Interviewer: What is the target, and where does the binder sit?

Designer: It is a cobalamin biosynthesis protein from Bacillales, possibly a single domain of it. The binder, a nanobody, is modelled against a helix and the loop after it, reaching onto nearby strands and loops. Every structure and change in binding here comes from computation, not measurement.

Interviewer: The target sequence is: MATWDLRGMKHHVLICNGGTCLRHGGDDVTTAVREEIARLGLDDAVHTTRTRCNGRCQDACVMIVYPQGIWYRQMTPERAKEVVRAHLGEGVPMREWATYEYEGELVLTPAGEREAPSGKRKTEHAAKGVKG

The starting nanobody is: DVQLVESGGGLVQPGGSLRLSCAASGRTSDIRAMGWFRQAPGKEREFIGAIGTLTGATYYAVSEKGRFTISRDNSKNTLYLQMNSLRPEDTAVYYCAAIDFGYDAGPPEFYKYWGQGTLVTVSS

Co-folded model of the target and the binder:
Amino acid sequence: MATWDLRGMKHHVLICNGGTCLRHGGDDVTTAVREEIARLGLDDAVHTTRTRCNGRCQDACVMIVYPQGIWYRQMTPERAKEVVRAHLGEGVPMREWATYEYEGELVLTPAGEREAPSGKRKTEHAAKGVKG
Amino acid sequence: DVQLVESGGGLVQPGGSLRLSCAASGRTSDIRAMGWFRQAPGKEREFIGAIGTLTGATYYAVSEKGRFTISRDNSKNTLYLQMNSLRPEDTAVYYCAAIDFGYDAGPPEFYKYWGQGTLVTVSS
């Protein structure tokens, strides 16, 4: 299956399968998510994408849900299925498992403030010139 | 059709607590999430939080600082809002609302059913 018709998609789920996240079970998380989407009949409303590293490897396994822009951390197959049921099935994000959420811009959740490493600032890591 | 009826509003002193209830009746099996909103005089309606009717997952407004707790009694189709450490700024009409399609339980425009509201006044 090479090309999907994405009309009617309500959520886009990005599942990190970068090196660290893959070692923390990213493939099993992907399988669990896709199986739960199918079980709930959500295939025409939800599109999933395996990504490479998203820059939050200490939060592994990372899963991101749009359009709300919720960045979930430490996903296991069991946690990811619950996110499918609540967030994708009922519209209710599982905020206690999220590092970031949107408030006009991406901000830390209370759980993120308490538990997630802050990470390096990009201006501290690279010259101000932006690479295209 | 779904009918929502709030109760439990009233006058309470600062620092006090109050528990609001919302009884749902009618075709309640179609409800995917229920939420609480409030509207203070002269202000726009403000999201407080929501609960998923199948999973029980709760989601609170980003601005919420943990003084309010949403819960639901599935056997009675009743939604609750427990409000603690009340302040005069919490004075508002509080609304119960419900969504019949799971997408985003935050924005009020996605809520199809609304109660008529219950007034909470926090004053000494």

Numbering runs sequentially along each chain, not by an antibody scheme. What touches what at the outset?

Designer: The binder's CDR2 loop gathers around target E90 and extends to P93 and R95. Its CDR3 meets target K10, H11, P67 and G91, while framework residue V62 rests against target E103.

Interviewer: How does the nanobody fare with G52R/T53K/G102Y?

Designer: In CDR2, G52 grazes target E90 and V92, and T53 makes a backbone hydrogen bond to E90. In CDR3, G102 skims target L88 through G91. Predicted binding is far weaker, with no reliable placement on the target. Large side chains may not fit where the glycines sit, though no replacement is tested alone.

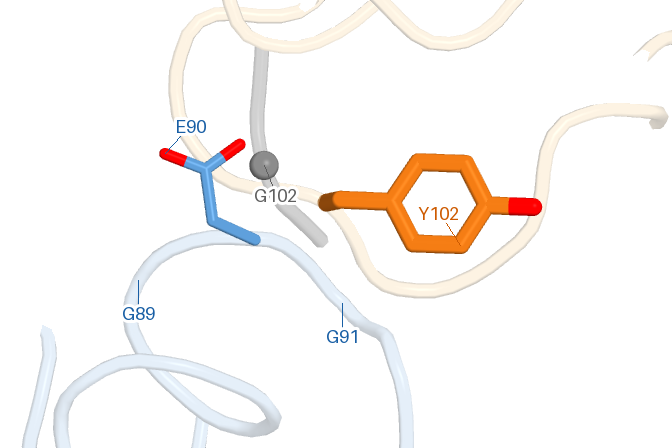
G102Y beside target G89, E90 and G91, with the old side chain gray, the new one orange and target residues blue. The close-ups each come from a single predicted structure, whose polar contacts are dashed; the discussion ignores those that don't recur across predictions.

Interviewer: What about A57G/G102P?

Designer: A57 in CDR2 lightly touches target A86, V92 and M94, and G102 lies by the end of the target helix. This variant is predicted to bind much worse, and its position is uncertain. Glycine may loosen CDR2, or proline may deny CDR3 the backbone shape it needs.

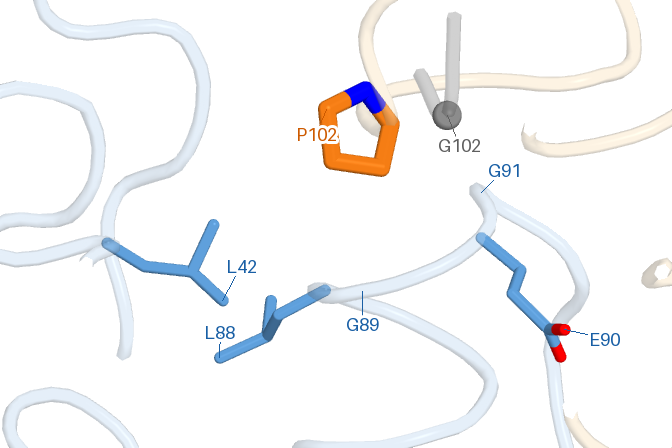
G102P with target L42 and L88 through G91.

Interviewer: And A33E/A57R/Y103P?

Designer: A33 in CDR1 brushes target E90 and V92, and A57 also borders V92. Y103 in CDR3 lies against target K10, H11 and P67, with a backbone hydrogen bond to H11. The combination is predicted to impair binding severely, leaving no dependable complex. Proline lacks an amide hydrogen and could disrupt backbone bonding, while the charged residues could crowd the alanines' sites.

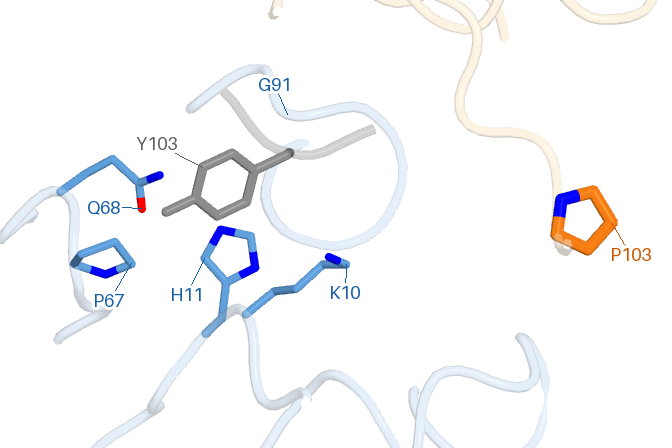
Y103P, overlaid on the earlier pose, with target K10, H11, P67, Q68 and G91.

Interviewer: What does R32K do?

Designer: R32 in CDR1 has only glancing contact with target G89 and E90. Lysine is predicted to improve binding, so this becomes the current lead. It keeps the positive charge and the same faint contacts, which leave the gain unexplained.

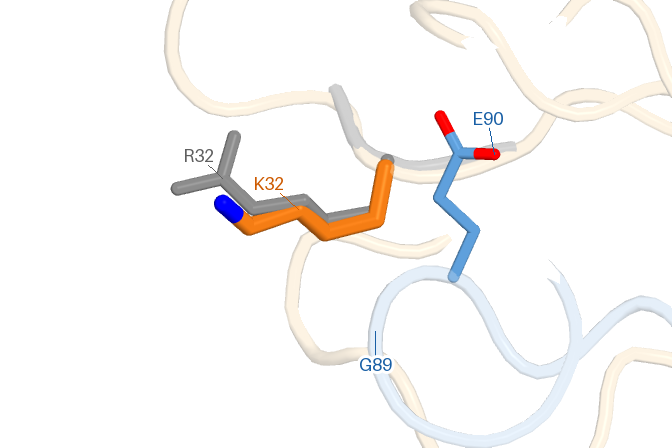
R32K near target G89 and E90.

Interviewer: With K32 carried forward, how about T55I/Y103R?

Designer: T55 nestles against target R85, A86 and E90, hydrogen-bonding to E90 through both backbone and side chain. Y103 covers target K10, H11 and P67, its backbone now bonding to Q68 as well as H11. Predicted binding is much weaker, with no trustworthy arrangement. Isoleucine lacks threonine's hydroxyl, and arginine brings positive charge near target K10; either could contribute.

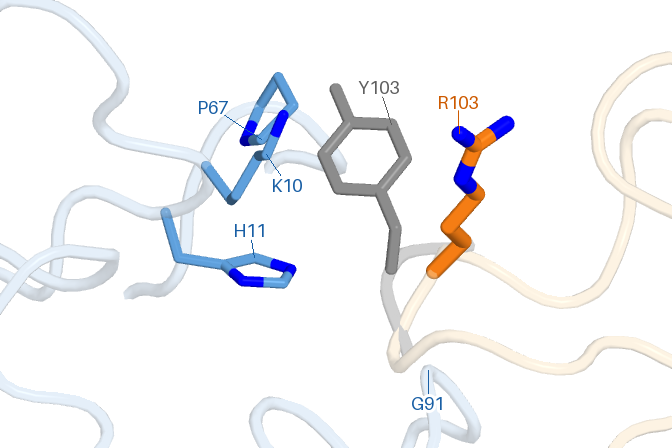
Y103R, overlaid on the earlier pose, with target K10, H11, P67 and G91.

Interviewer: What happens with G52Y/A57R/Y103Q?

Designer: G52 and A57 both graze target V92, while Y103 sits on the target's K10 patch. This is expected to be a far weaker binder, and it has no clear docking position. Crowding in CDR2 would fit the earlier enlargements at 52 and 57, but the lost aromatic ring confounds that reading.

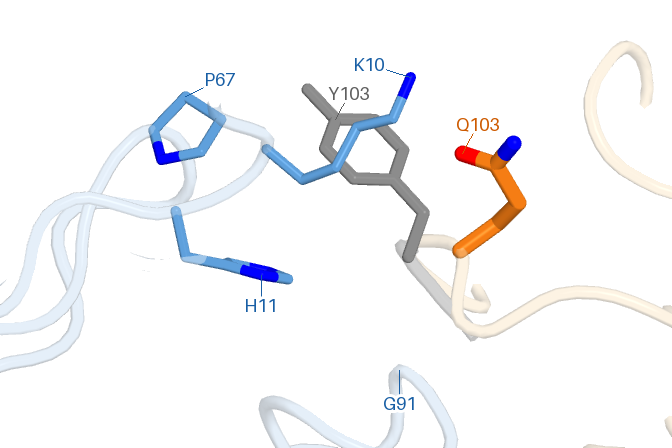
Y103Q, overlaid on the earlier pose, with target K10, H11, P67 and G91.

Interviewer: And T53V/D104W/P108E?

Designer: T53 bonds to target E90 through its backbone. In CDR3, D104 leans on target Q68 and P108 has no lasting contact. Together the replacements are predicted to diminish binding sharply. V53 and W104 preserve the old contacts and E108 gains none, but binder Y103 stops packing against target H11. A shift in CDR3 might be responsible.

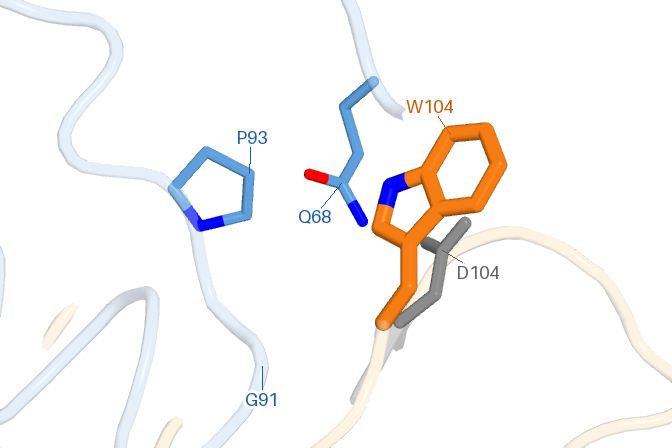
D104W with target Q68, G91 and P93.

Interviewer: What about Y103I alone?

Designer: The tyrosine spans target K10, H11 and P67. The variant is predicted to bind worse. Isoleucine keeps the backbone bonds to target H11 and Q68 but packs only against K10, suggesting that the broad ring covers surface a shorter, branched side chain misses.

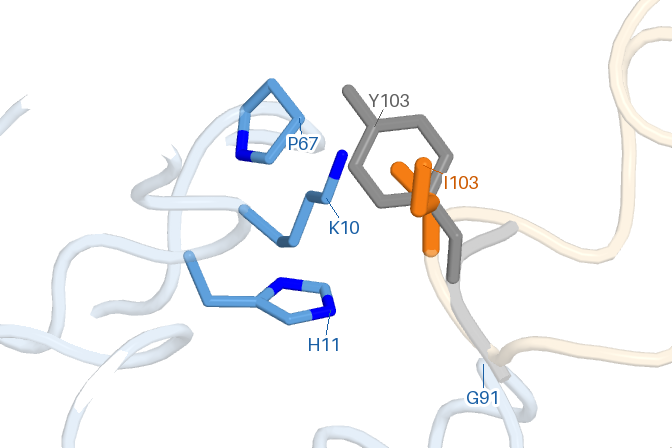
Y103I with target K10, H11, P67 and G91.

Interviewer: How does F101T compare?

Designer: F101 in CDR3 touches target K10 in the starting design but has no persistent contact in the current lead. Predicted binding is about the same, so the replacement is not kept. T101 grazes target E90, and binder G102 gains a backbone-to-backbone hydrogen bond with target G91. The ring appears dispensable.

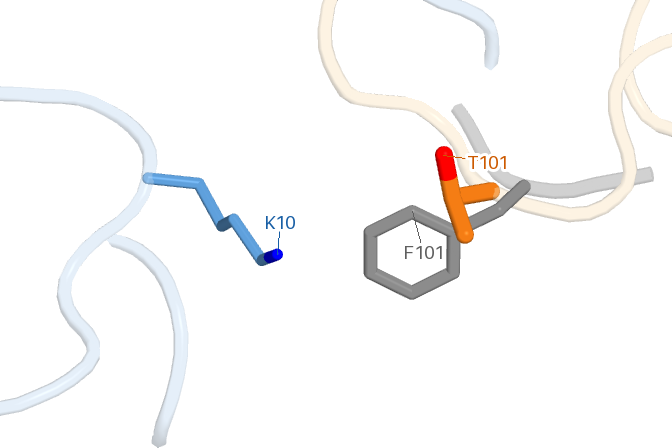
F101T near target K10.

Interviewer: And Y59F?

Designer: Y59 in CDR2 rests on target P93 and R95. Removing its hydroxyl leaves predicted binding essentially unchanged, and the current lead stays. Phenylalanine keeps both contacts, so the hydroxyl seems unnecessary. Binder Y60 also gains a backbone bond to target R95.

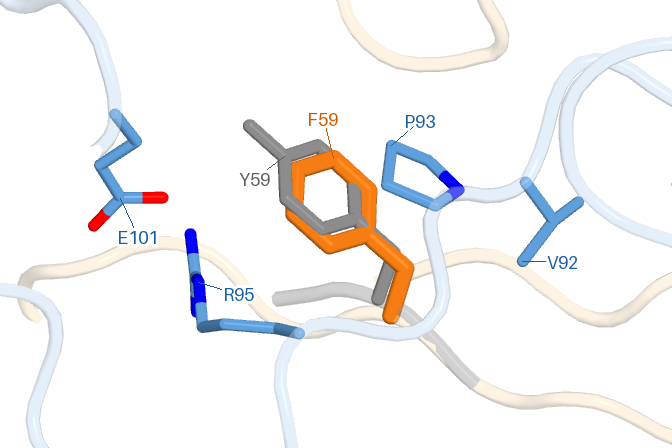
Y59F with target V92, P93, R95 and E101.

Interviewer: What about L54I/Y59L?

Designer: L54 makes a backbone bond to target E90, and Y59 covers target P93 and R95. The pair is predicted to bind about as well and is not adopted. I54 keeps the bond, which needs no particular side chain. L59 retains only target R95, while binder A57 settles against target V92, perhaps compensating.

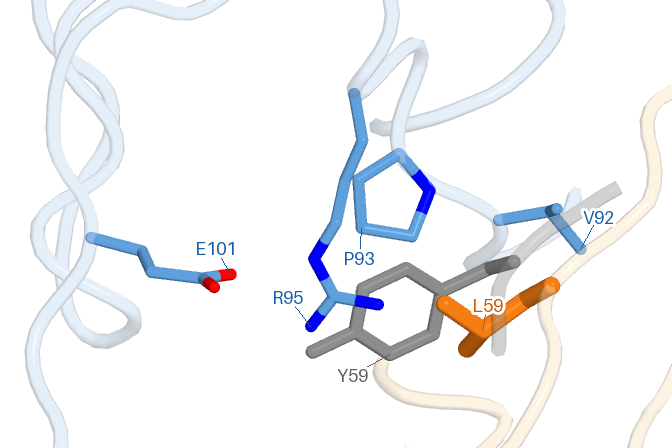
Y59L with target V92, P93, R95 and E101.

Interviewer: What does T58Y do?

Designer: T58 in CDR2 just reaches target V92 and P93. This single replacement is predicted to impair binding greatly, and no reliable complex emerges. The ring may be too bulky here, or threonine may support the loop's shape. Light contact need not mean spare room.

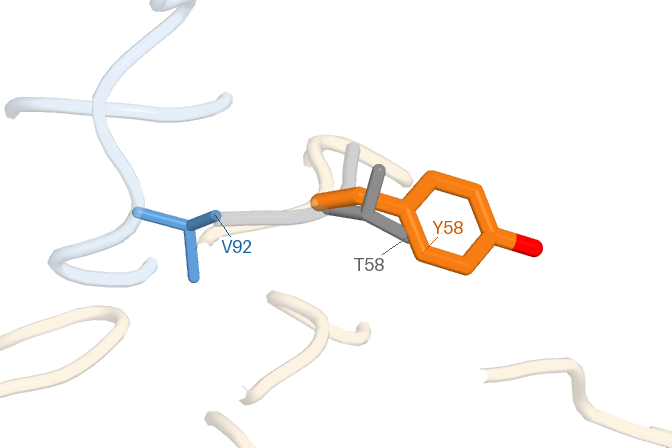
T58Y, overlaid on the earlier pose, beside target V92.

Interviewer: How about F101T/Y103I/P107R?

Designer: Neither F101 nor P107 in CDR3 holds a stable contact, while Y103 lies across target K10, H11 and P67. Predicted binding is stronger, and all three join K32 in the current lead. T101 brushes target E90, I103 keeps the packing against K10 and backbone bonds to H11 and Q68, and R107 finds no steady partner. Binder K32 now presses against target E90, and binder G102 gains backbone bonds to target H11 and G91.

Separately, F101T is predicted to be neutral and Y103I to diminish binding. The combination may seat CDR3 differently, but P107R is not tested alone and cannot take the credit.

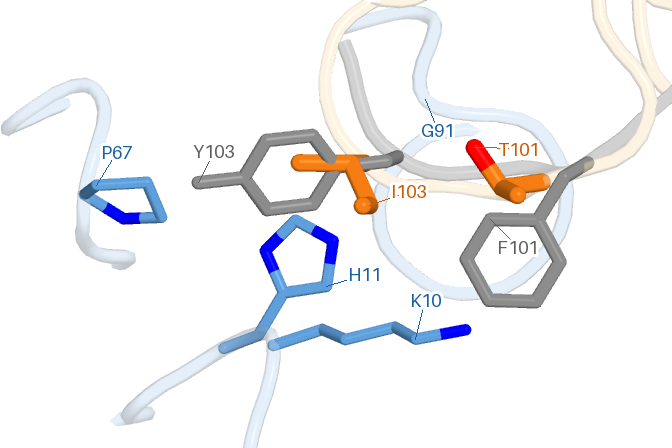
Y103I and F101T with target K10, H11, P67 and G91.

Interviewer: From there, what about T53V/I99D?

Designer: T53 has its backbone bond to target E90, and I99 in CDR3 has no regular contact. The pair is predicted to boost binding, and both are carried forward. V53 keeps the bond, and D99 only grazes E90. Binder T101 gains a backbone bond to target K10 as binder G102 loses its bond to target H11. CDR3 may be adjusting, though the two replacements' effects cannot be separated. Valine's presence here suggests that the loss with T53V/D104W/P108E involves its companions.

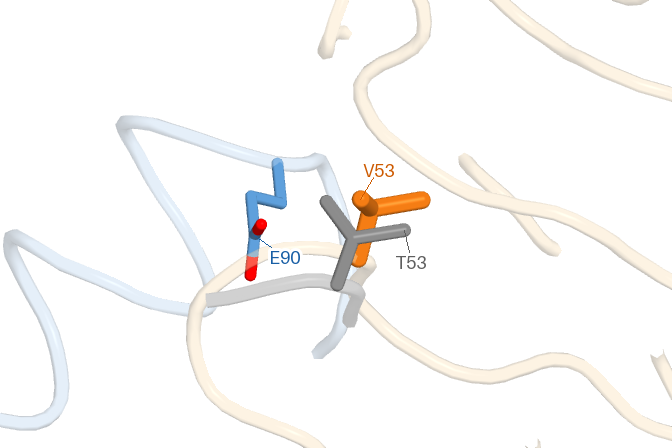
T53V beside target E90.

Interviewer: And L54S/T101S?

Designer: L54 and T101 bond through their backbones to target E90 and K10, respectively. Predicted binding holds level, so the current lead stands. Both serines keep those bonds, suggesting that the main chain does the work at these positions.

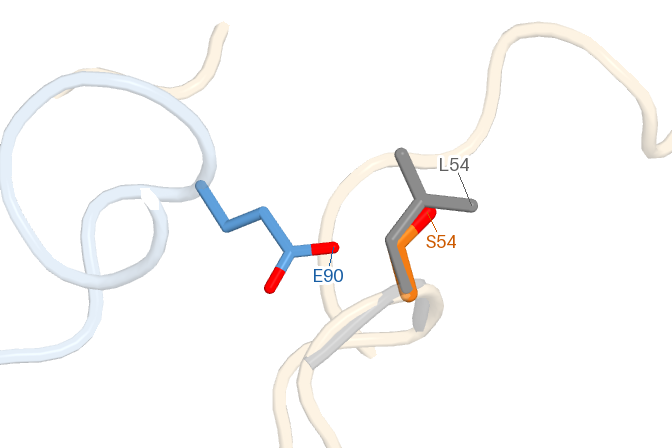
L54S beside target E90.

Interviewer: What happens with A33R?

Designer: A33 sits in light contact with target E90 and V92. The variant is expected to be a weaker binder. Arginine lies against target G91 and V92 and hydrogen-bonds to the G91 backbone. However, binder T55 loses its packing against target E90, and binder T101 and I103 lose their backbone bonds to target K10 and H11. The long side chain seems to gain its contacts by displacing the other loops.

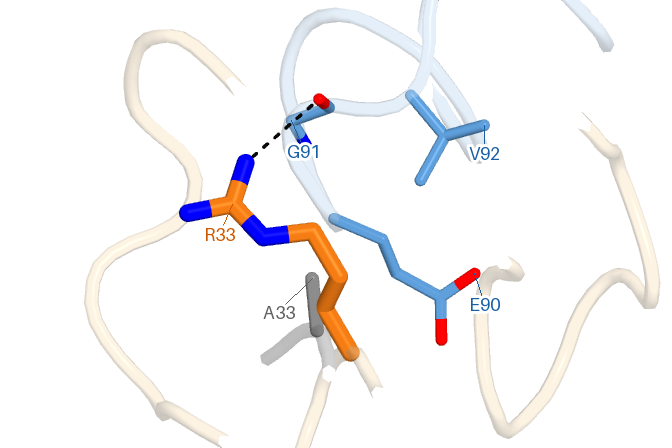
A33R with target E90, G91 and V92.

Interviewer: How about T55I/D104L/A105T?

Designer: T55 sits on the target helix and bonds to E90, D104 touches target Q68, and A105 shares a backbone-to-backbone bond with target G91. The variant is predicted to bind far worse, with no credible placement. Both variants containing T55I fare this way, hinting that the hydroxyl matters, but both also alter CDR3.

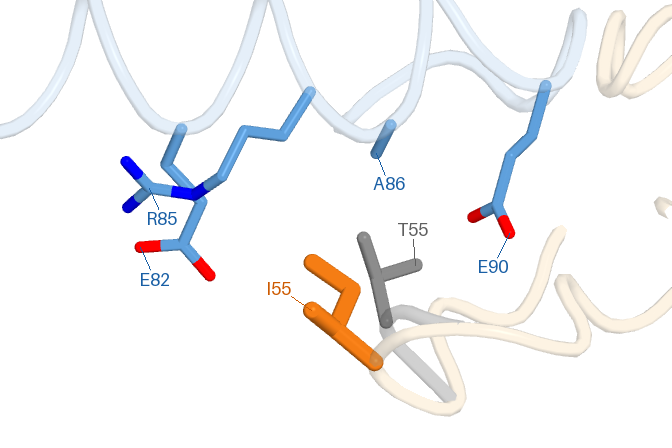
T55I, overlaid on the earlier pose, with target E82, R85, A86 and E90.

Interviewer: Which design comes out best overall?

Designer: The one carrying R32K/T53V/I99D/F101T/Y103I/P107R. It is predicted to bind far better than the start, and its interface is modelled with confidence. Its sequence is: DVQLVESGGGLVQPGGSLRLSCAASGRTSDIKAMGWFRQAPGKEREFIGAIGVLTGATYYAVSEKGRFTISRDNSKNTLYLQMNSLRPEDTAVYYCAADDTGIDAGRPEFYKYWGQGTLVTVSS

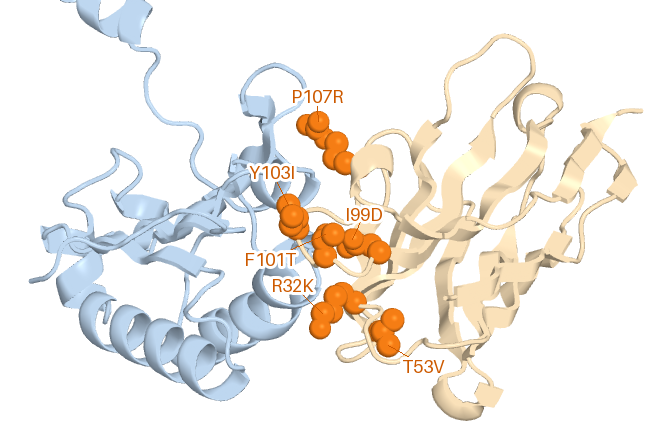
The whole final complex, with the target pale blue, the binder pale orange and side chains that differ from the start as orange spheres.

Interviewer: So what does this target want from a binder?

Designer: The predictions favor loops that lie close enough to bond through their backbones. Binder positions 53 to 55 hold target E90 this way, while binder 101, 102, 103 and 105 engage target K10, H11, Q68 and G91.

Among binder side chains, they favor lysine over arginine at 32 and, less certainly, threonine at 55, glycine at 102 and aspartate at 104. Position 59 accepts an aromatic ring or leucine against target R95, and 54 and 101 tolerate large or small residues. At 103, tyrosine beats isoleucine as a lone choice, but isoleucine is favored together with T101 and R107. V53 and D99 are likewise supported only as a pair.

They disfavor arginine at 33 and tyrosine at 58. On the weaker evidence of combined replacements, they also argue against bulk at 52, 57 and 102, and against proline at 102 or 103, where the binder's backbone meets the target.